# Mutating a minibinder against a STAS/SEC14 domain-containing protein

The target is a STAS/SEC14 domain-containing protein from Bacillaceae.

Target sequence: MMLEILNSRDPSTVVVSFAGKATKEDAERLDKHVQVQFKEDEKFNVLAFINDIDGTNFSGIINGFKVDIKRWNQFNKFAVITEMELAGNLASLANYLPGIRVKYFKPFEEEDAWSWILAEGEPE

Starting binder: HLSEEELEIYLEPGTAAFILYAVLAEERGDKKSVEEKAREFVDRIIKEFGEDDDELVRAFAEYVRKNKEEVIKRFAEGAKRVLAEMRQ

Predicted starting complex, target first:
């Protein structure tokens, strides 16, 4: 299993865990979950635990991008929790995501990620 | 029936997705050039998104197909900047 959808402490935030290789079926499950939980004009946040991502996870990234296209106007805040040394890359990625706020956190900063998600500018 | 202007918006998140892929591939020792990686990524978009049930996804795939070399160049340029920053 590559993607797990976890229980969330906030009804406007989808919590996911990524490990290994993402599949087309994983992306479809995520999209269906969002479709059921949120109206098309309703914004939501994502809190993603990114662990042990396989560098050959081409299919997972491509299918994740597909979901991004479908849900682009609904994304609000995107908190990434990872041990990976991606901090500089995440800052640079913000230049390509002007309608979405993205912030990077280490696993020991999980409560900081939640504080940021729940702070001012919360989606309605 | 979607305009190219409407579809072009998704090149920004597409570039971000490719940058993430390229960074992870480099960390795992992938020796292909950034341009080769971009071409593979774009070819995969054209094929897989072109087969999707969602009309917006298929329209984006067709937009990418029609502008393939420019999209590859844009993705590669984005990734080269980020990778250069990492090598500091």
């Amino acid at each position: 299993m590559m993607l797990e959808i976890l229980n969330s402490r906030d009804p406007s935030t989808v919590v996911v865990s990524f490990a290994g290789k993402a599949t087309k079926e994983d992306a479809e499950r995520l999209d269906k979950h969002v479709q059921v939980q949120f109206k098309e004009d309703e914004k939501f946040n994502v809190l993603a635990f990114i662990n042990d991502i396989d560098g050959t996870n081409f299919s997972g990234i491509i299918n994740g991008f597909k979901v991004d296209i479908k849900r682009w106007n609904q994304f609000n805040k995107f908190a990434v929790i990872t041990e990976m040394e991606l901090a500089g890359n995440l800052a640079s990625l913000a230049n390509y995501l002007p309608g979405i706020r993205v912030k990077y956190f280490k696993p020991f900063e999980e409560e900081d990620a939640w504080s940021w998600i729940l702070a001012e500018g919360e989606p309605e | 029936h979607l305009s190219e202007e409407e579809l072009e918006i998704y090149l920004e998140p597409g570039t971000a997705a490719f940058i993430l892929y390229a960074v992870l591939a480099e960390e795992r020792g992938d020796k292909k050039s950034v341009e080769e990686k971009a071409r593979e990524f774009v070819d995969r978009i054209i094929k897989e998104f072109g087969e999707d049930d969602d009309e917006l996804v298929r329209a984006f795939a067709e937009y990418v197909r029609k502008n393939k070399e420019e999209v590859i160049k844009r993705f590669a340029e984005g990734a080269k900047r980020v990778l250069a920053e990492m090598r500091q």

No experiment stands behind what follows: structures and binding outcomes alike are computed predictions.

1. Binder F41 rests on target F58, I61 and I62, while binder D52 forms a salt bridge with target K66. What would you expect from F41->N + D52->N? Expect much weaker binding than the starting design, our first reference. No reliable bound structure emerges, plausibly because a hydrophobic anchor and a charge pair vanish together.

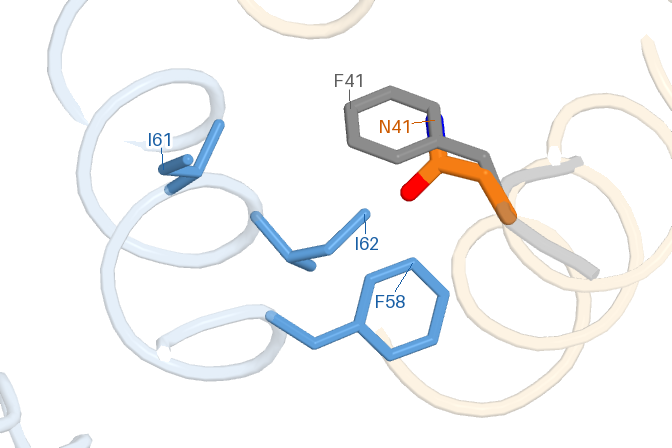
F41->N laid onto the earlier pose beside target F58, I61 and I62, with the old side chain gray, the new one orange and the target's residues blue. Each close-up shows one of several predicted models, with close polar atoms joined by dashes; the text goes by what most predictions agree on, which may be fewer bonds.

2. How does F41->W + D52->Y, at the same two sites, compare with the reference? It probably underperforms by a wide margin. The model cannot place the binder with confidence. Tryptophan may be too bulky, and tyrosine offers target K66 no negative charge.

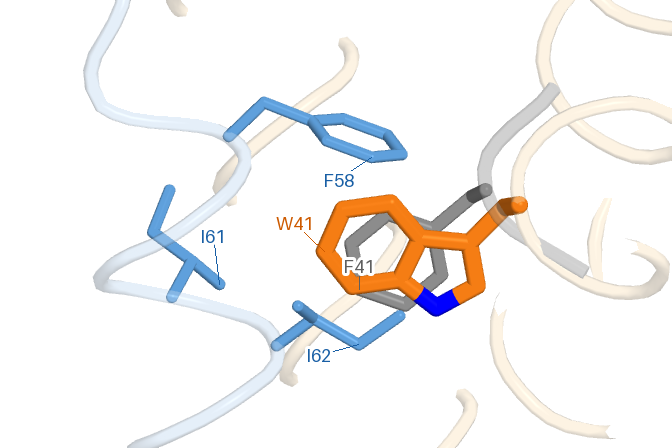
F41->W with target F58, I61 and I62.

3. Binder Y10 lies against target I69 and W72, and binder I45 against target F65. What is the verdict on Y10->L + I45->M? Unfavorable: predicted binding is far weaker, and the pose is uncertain. Both replacements are hydrophobic, so shape may matter here as well as oiliness.

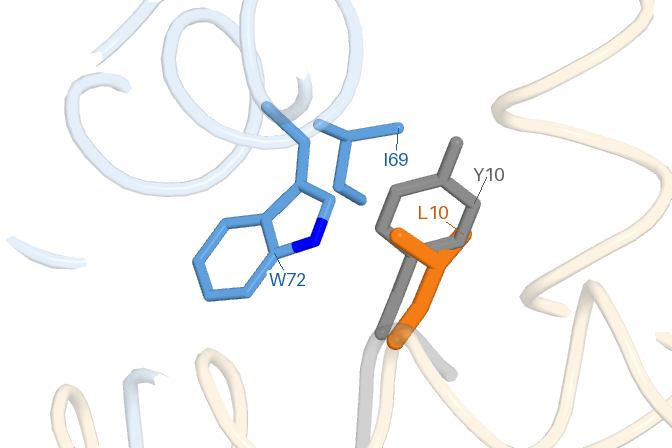
Y10->L with target I69 and W72.

4. Binder F60 touches target F65 and I69, and F41 covers target F58, I61 and I62. What does F41->T + F60->L do to affinity? It is predicted to reduce it. L60 keeps both partners, but T41 reaches only I62, suggesting that threonine is too small for this patch.

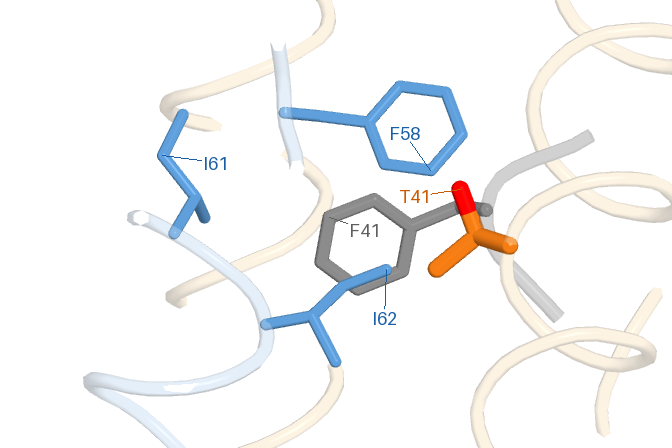
F41->T with target F58, I61 and I62.

5. Binder F49 nestles among target I62, F65, K66 and I69, and Y10 meets target I69 and W72. After Y10->L + F49->Y, does the binder attach better? No, it is modelled as attaching less well. Both positions keep their partners, and Y49 adds hydrogen bonds to the backbone of I62 and K66. The contacts do not explain the loss.

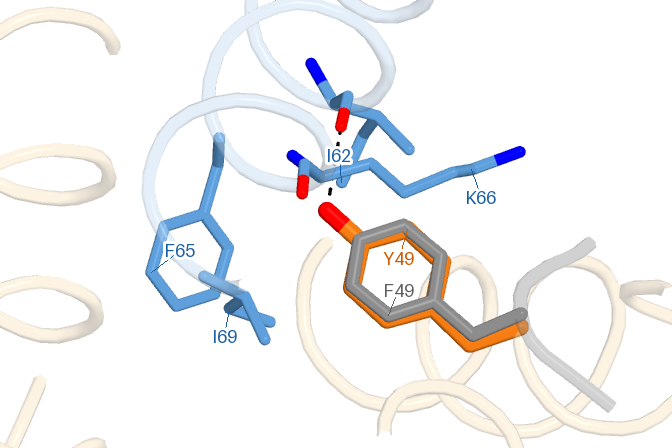
F49->Y with target I62, F65, K66 and I69.

6. Binder E48 grazes target I62, N63 and K66, while binder V57 leans on target K66 and K70. Should E48->Y + V57->L bind worse than the reference? Yes, worse is the prediction. Y48 settles on I62 and L57 adds target I69, but binder D52 stops packing against K66. The larger side chains may disturb the fit around that lysine.

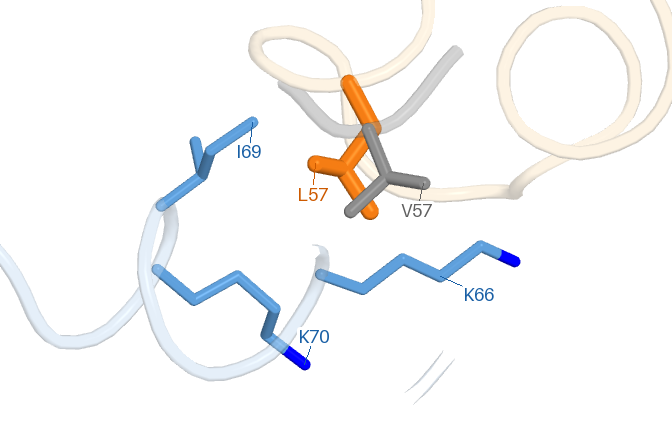
V57->L with target K66, I69 and K70.

7. Binder R28 makes a salt bridge with target D54 and touches target G55; F49 sits among target I62, F65, K66 and I69. What would you expect from R28->T + F49->D? Expect far weaker binding, with no dependable pose. Burying aspartate in a largely hydrophobic site is the likelier culprit, though neither mutation is tested alone.

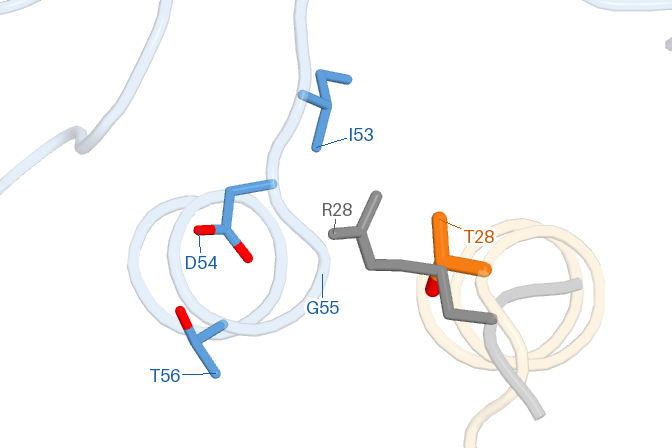
R28->T with target I53, D54, G55 and T56.

8. Binder F41 contacts target F58, I61 and I62, and F60 contacts target F65 and I69. How does F41->M + F60->M compare with the reference? It probably underperforms. M41 loses I62, M60 loses F65, and binder A16, A17 and R28 also shed contacts. Flexible chains seem poor substitutes for these flat rings.

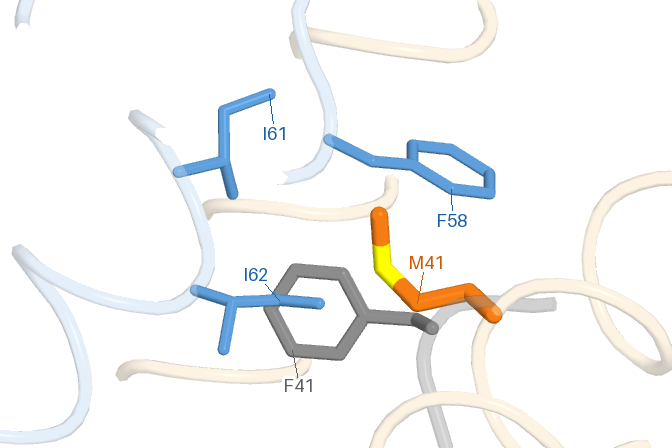
F41->M with target F58, I61 and I62.

9. Binder R81 only brushes target Y96, while R28 pairs with target D54 and touches G55. What is the verdict on R28->H + R81->V? Indifferent: predicted binding hardly changes. H28 keeps G55 without the salt bridge, and V81 has no steady partner. That bridge appears dispensable.

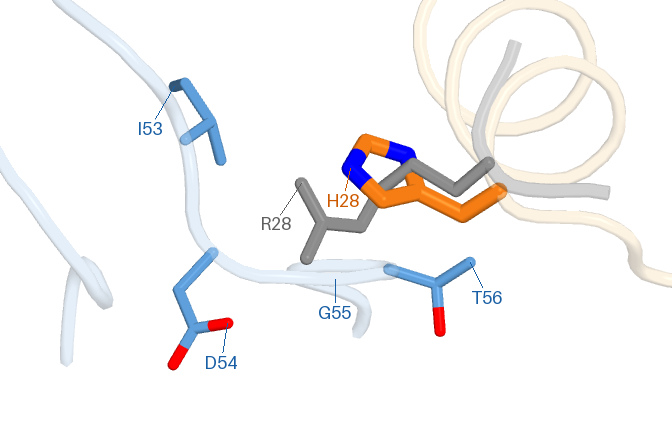
R28->H with target I53, D54, G55 and T56.

10. Binder T15 rests on target Y96, and F41 on target F58, I61 and I62. What does T15->M + F41->Y do to affinity? It lowers it, by prediction. M15 finds no lasting contact and Y41 loses I61. Even an added hydroxyl may spoil the fit at 41, although losing Y96 could matter as much.

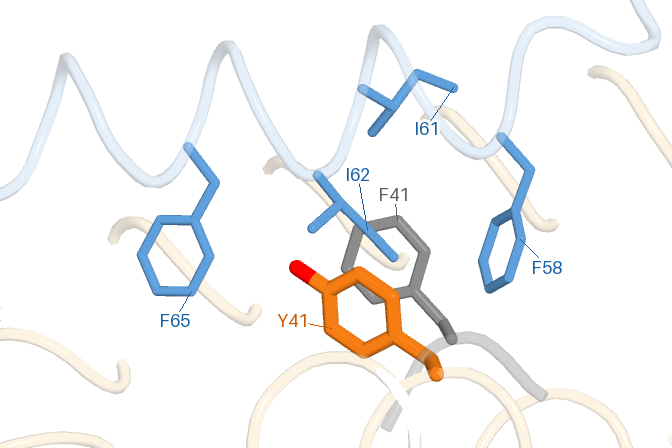
F41->Y with target F58, I61, I62 and F65.

11. Binder L24 skims target I53, I61 and M84, and F41 lies on target F58, I61 and I62. Does L24->D + F41->N attach better? No, it is expected to attach far less well, and no trustworthy complex is found. Both mutations put polar groups against hydrophobic surface, probably shedding water with little in return.

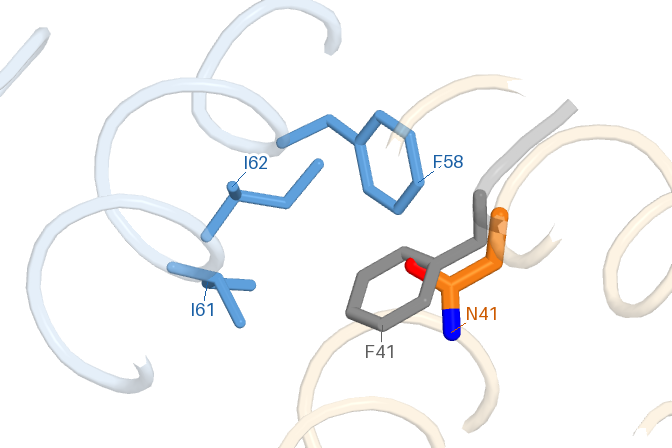
F41->N with target F58, I61 and I62.

12. Binder A16 touches target L97, while R28 engages target D54 and G55. Should A16->I + R28->E bind worse than the reference? No, it should bind far better, and it becomes the new reference. I16 reaches target L90, L93 and L97. Nearby, binder I9 gains target P98, P13 gains L97, and I19 trades L93 and Y96 for L90, while T15 leaves Y96. E28 only grazes target D54, G55 and T56. Fuller packing against the leucines is the likely gain, though the mutations are not separated.

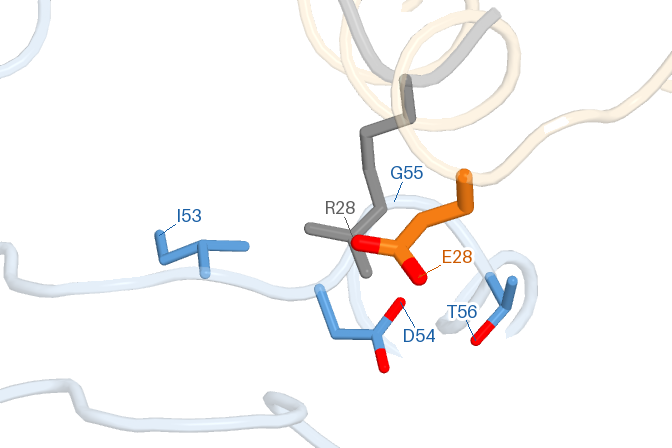
R28->E with target I53, D54, G55 and T56.

13. Binder D52 now pairs with both target K66 and K70, while binder D53 has no steady partner. What would you expect from D52->E + D53->W? Expect much weaker binding, without a credible pose. The charge at 52 survives, so its reach may matter, or tryptophan may upset the binder's loop.

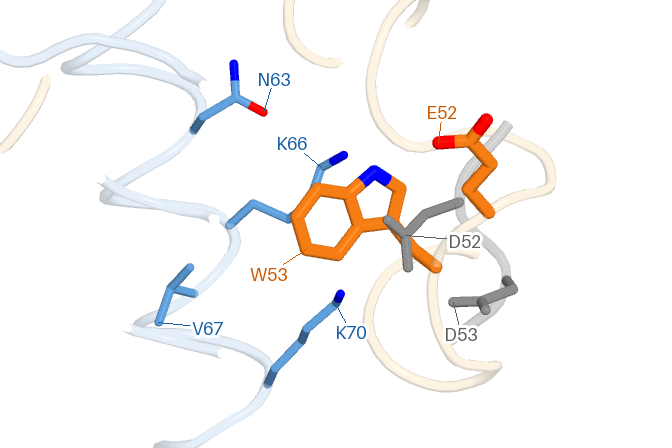
D52->E + D53->W laid onto the earlier pose beside target N63, K66, V67 and K70.

14. Binder E12 makes only glancing contact with target L97, and binder R44 lies on target F58 and I62. How does E12->L + R44->E compare with the reference? It probably outperforms it, and both mutations carry forward into a new reference. L12 packs against target Y96 and L97, E44 keeps the arginine's partners, and binder E48 gains a salt bridge with target K24. Added hydrophobic contact and a more negative surface near that lysine could both help.

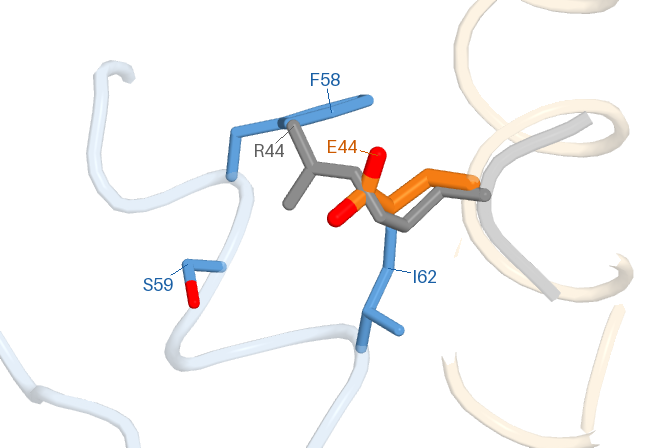
R44->E with target F58, S59 and I62.

15. Binder L24 now sits on target I53, G55 and M84, and V57 on target K66 and K70. What is the verdict on L24->E + V57->Y? Unfavorable: modelled binding is much weaker. E24 keeps only G55. Y57 retains its partners and adds a hydrogen bond to the K66 backbone, but the salt bridges from binder E48 to target K24 and binder D52 to target K70 disappear. Charge at 24 and bulk at 57 are both plausible causes.

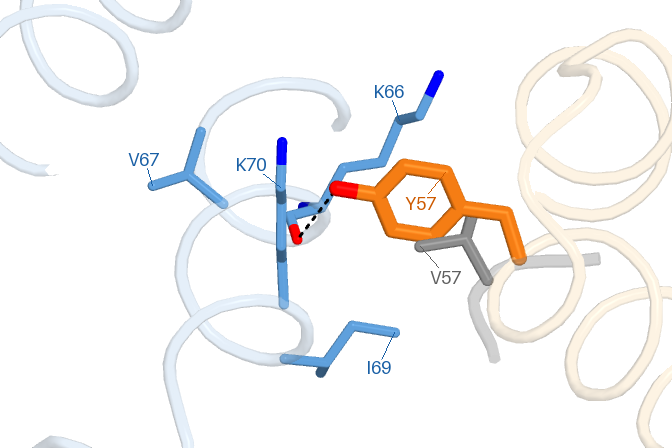
V57->Y with target K66, V67, I69 and K70.

16. Binder V23 touches target L86, and F49 contacts target I62, F65, K66 and I69. What does V23->I + F49->Y do to affinity? It is predicted to reduce it. Both keep their partners and Y49 again bonds to the target backbone, yet binder V82 and E85 let go of target N89, and binder E28 loses a hydrogen bond to G55. Tyrosine's new bonds may not repay the cost of burying its hydroxyl.

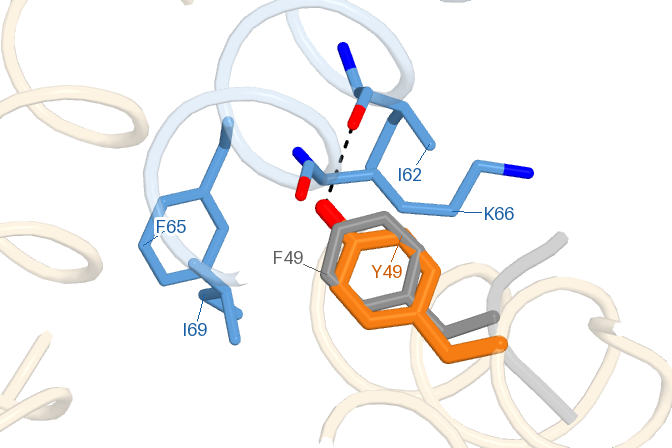
F49->Y with target I62, F65, K66 and I69.

17. Binder I9 rests on target P98, and binder V82 on target N89. Does I9->M + V82->E attach better? No, the model has it attaching less well. M9 keeps P98, and E82 hydrogen-bonds to N89 while binder E85 loses its own bond there. This looks like an exchange of bonds at the expense of valine's packing.

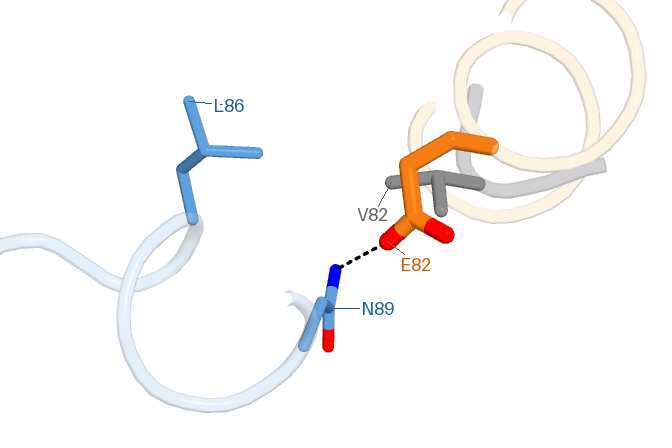
V82->E with target L86 and N89.

18. Binder D52 bridges target K66 and K70, and binder E85 hydrogen-bonds to target N89. Should D52->W + E85->H bind worse than the reference? Yes, it should bind far worse. W52 touches K66 but makes neither salt bridge, H85 has no stable contact, and binder I16 loses target L97. The missing polar pairings probably outweigh the packing gained elsewhere.

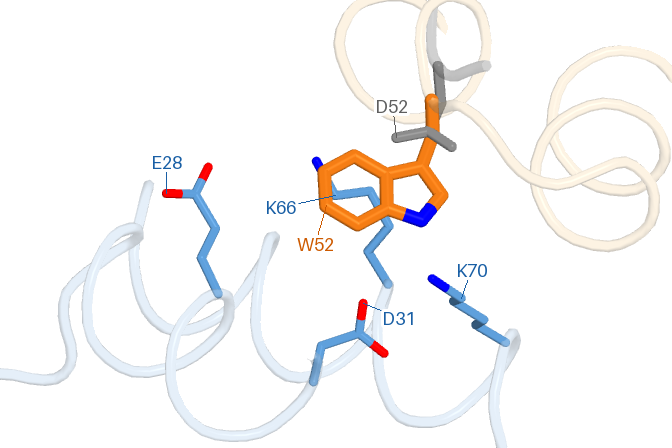
D52->W with target E28, D31, K66 and K70.

The best design comes from round 14 and carries E12->L + A16->I + R28->E + R44->E. It is predicted to bind far better than the start, with a confidently modelled interface.

Final binder: HLSEEELEIYLLPGTIAFILYAVLAEEEGDKKSVEEKAREFVDEIIKEFGEDDDELVRAFAEYVRKNKEEVIKRFAEGAKRVLAEMRQ

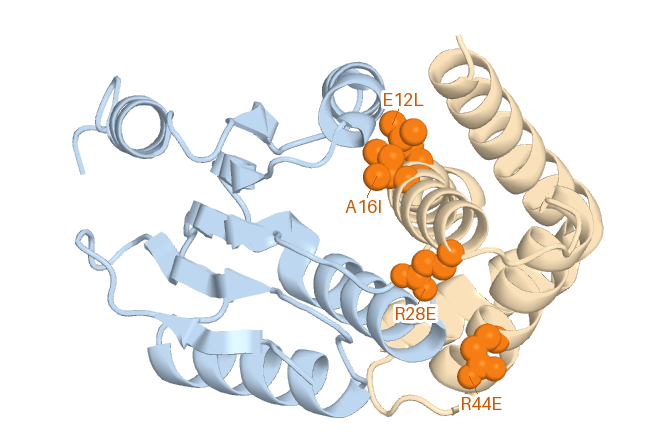
The final complex, with the target pale blue, the binder pale orange and side chains that differ from the start shown as orange spheres.

What does this target want from a binder? Because mutations came in pairs, each preference is an inference. The predictions favor hydrophobic side chains at binder positions 12 and 16, here leucine and isoleucine, against target L90, L93, Y96 and L97, along with L24 against target I53 and M84. They favor keeping binder Y10, F41, F49 and F60 over the surface formed by target F58, I61, I62, F65, I69 and W72. At the edges, they favor aspartate at binder 52 for target K66 and K70, compact valine at 57, and glutamates at 48 and 85 for target K24 and N89. Glutamate is accepted at binder 28 and 44.

The predictions disfavor charge at binder 24 or 49, extra bulk at 57, and every replacement tried at 41 or 52. They also give no support to trading a well-fitted hydrophobic side chain for an extra hydrogen bond.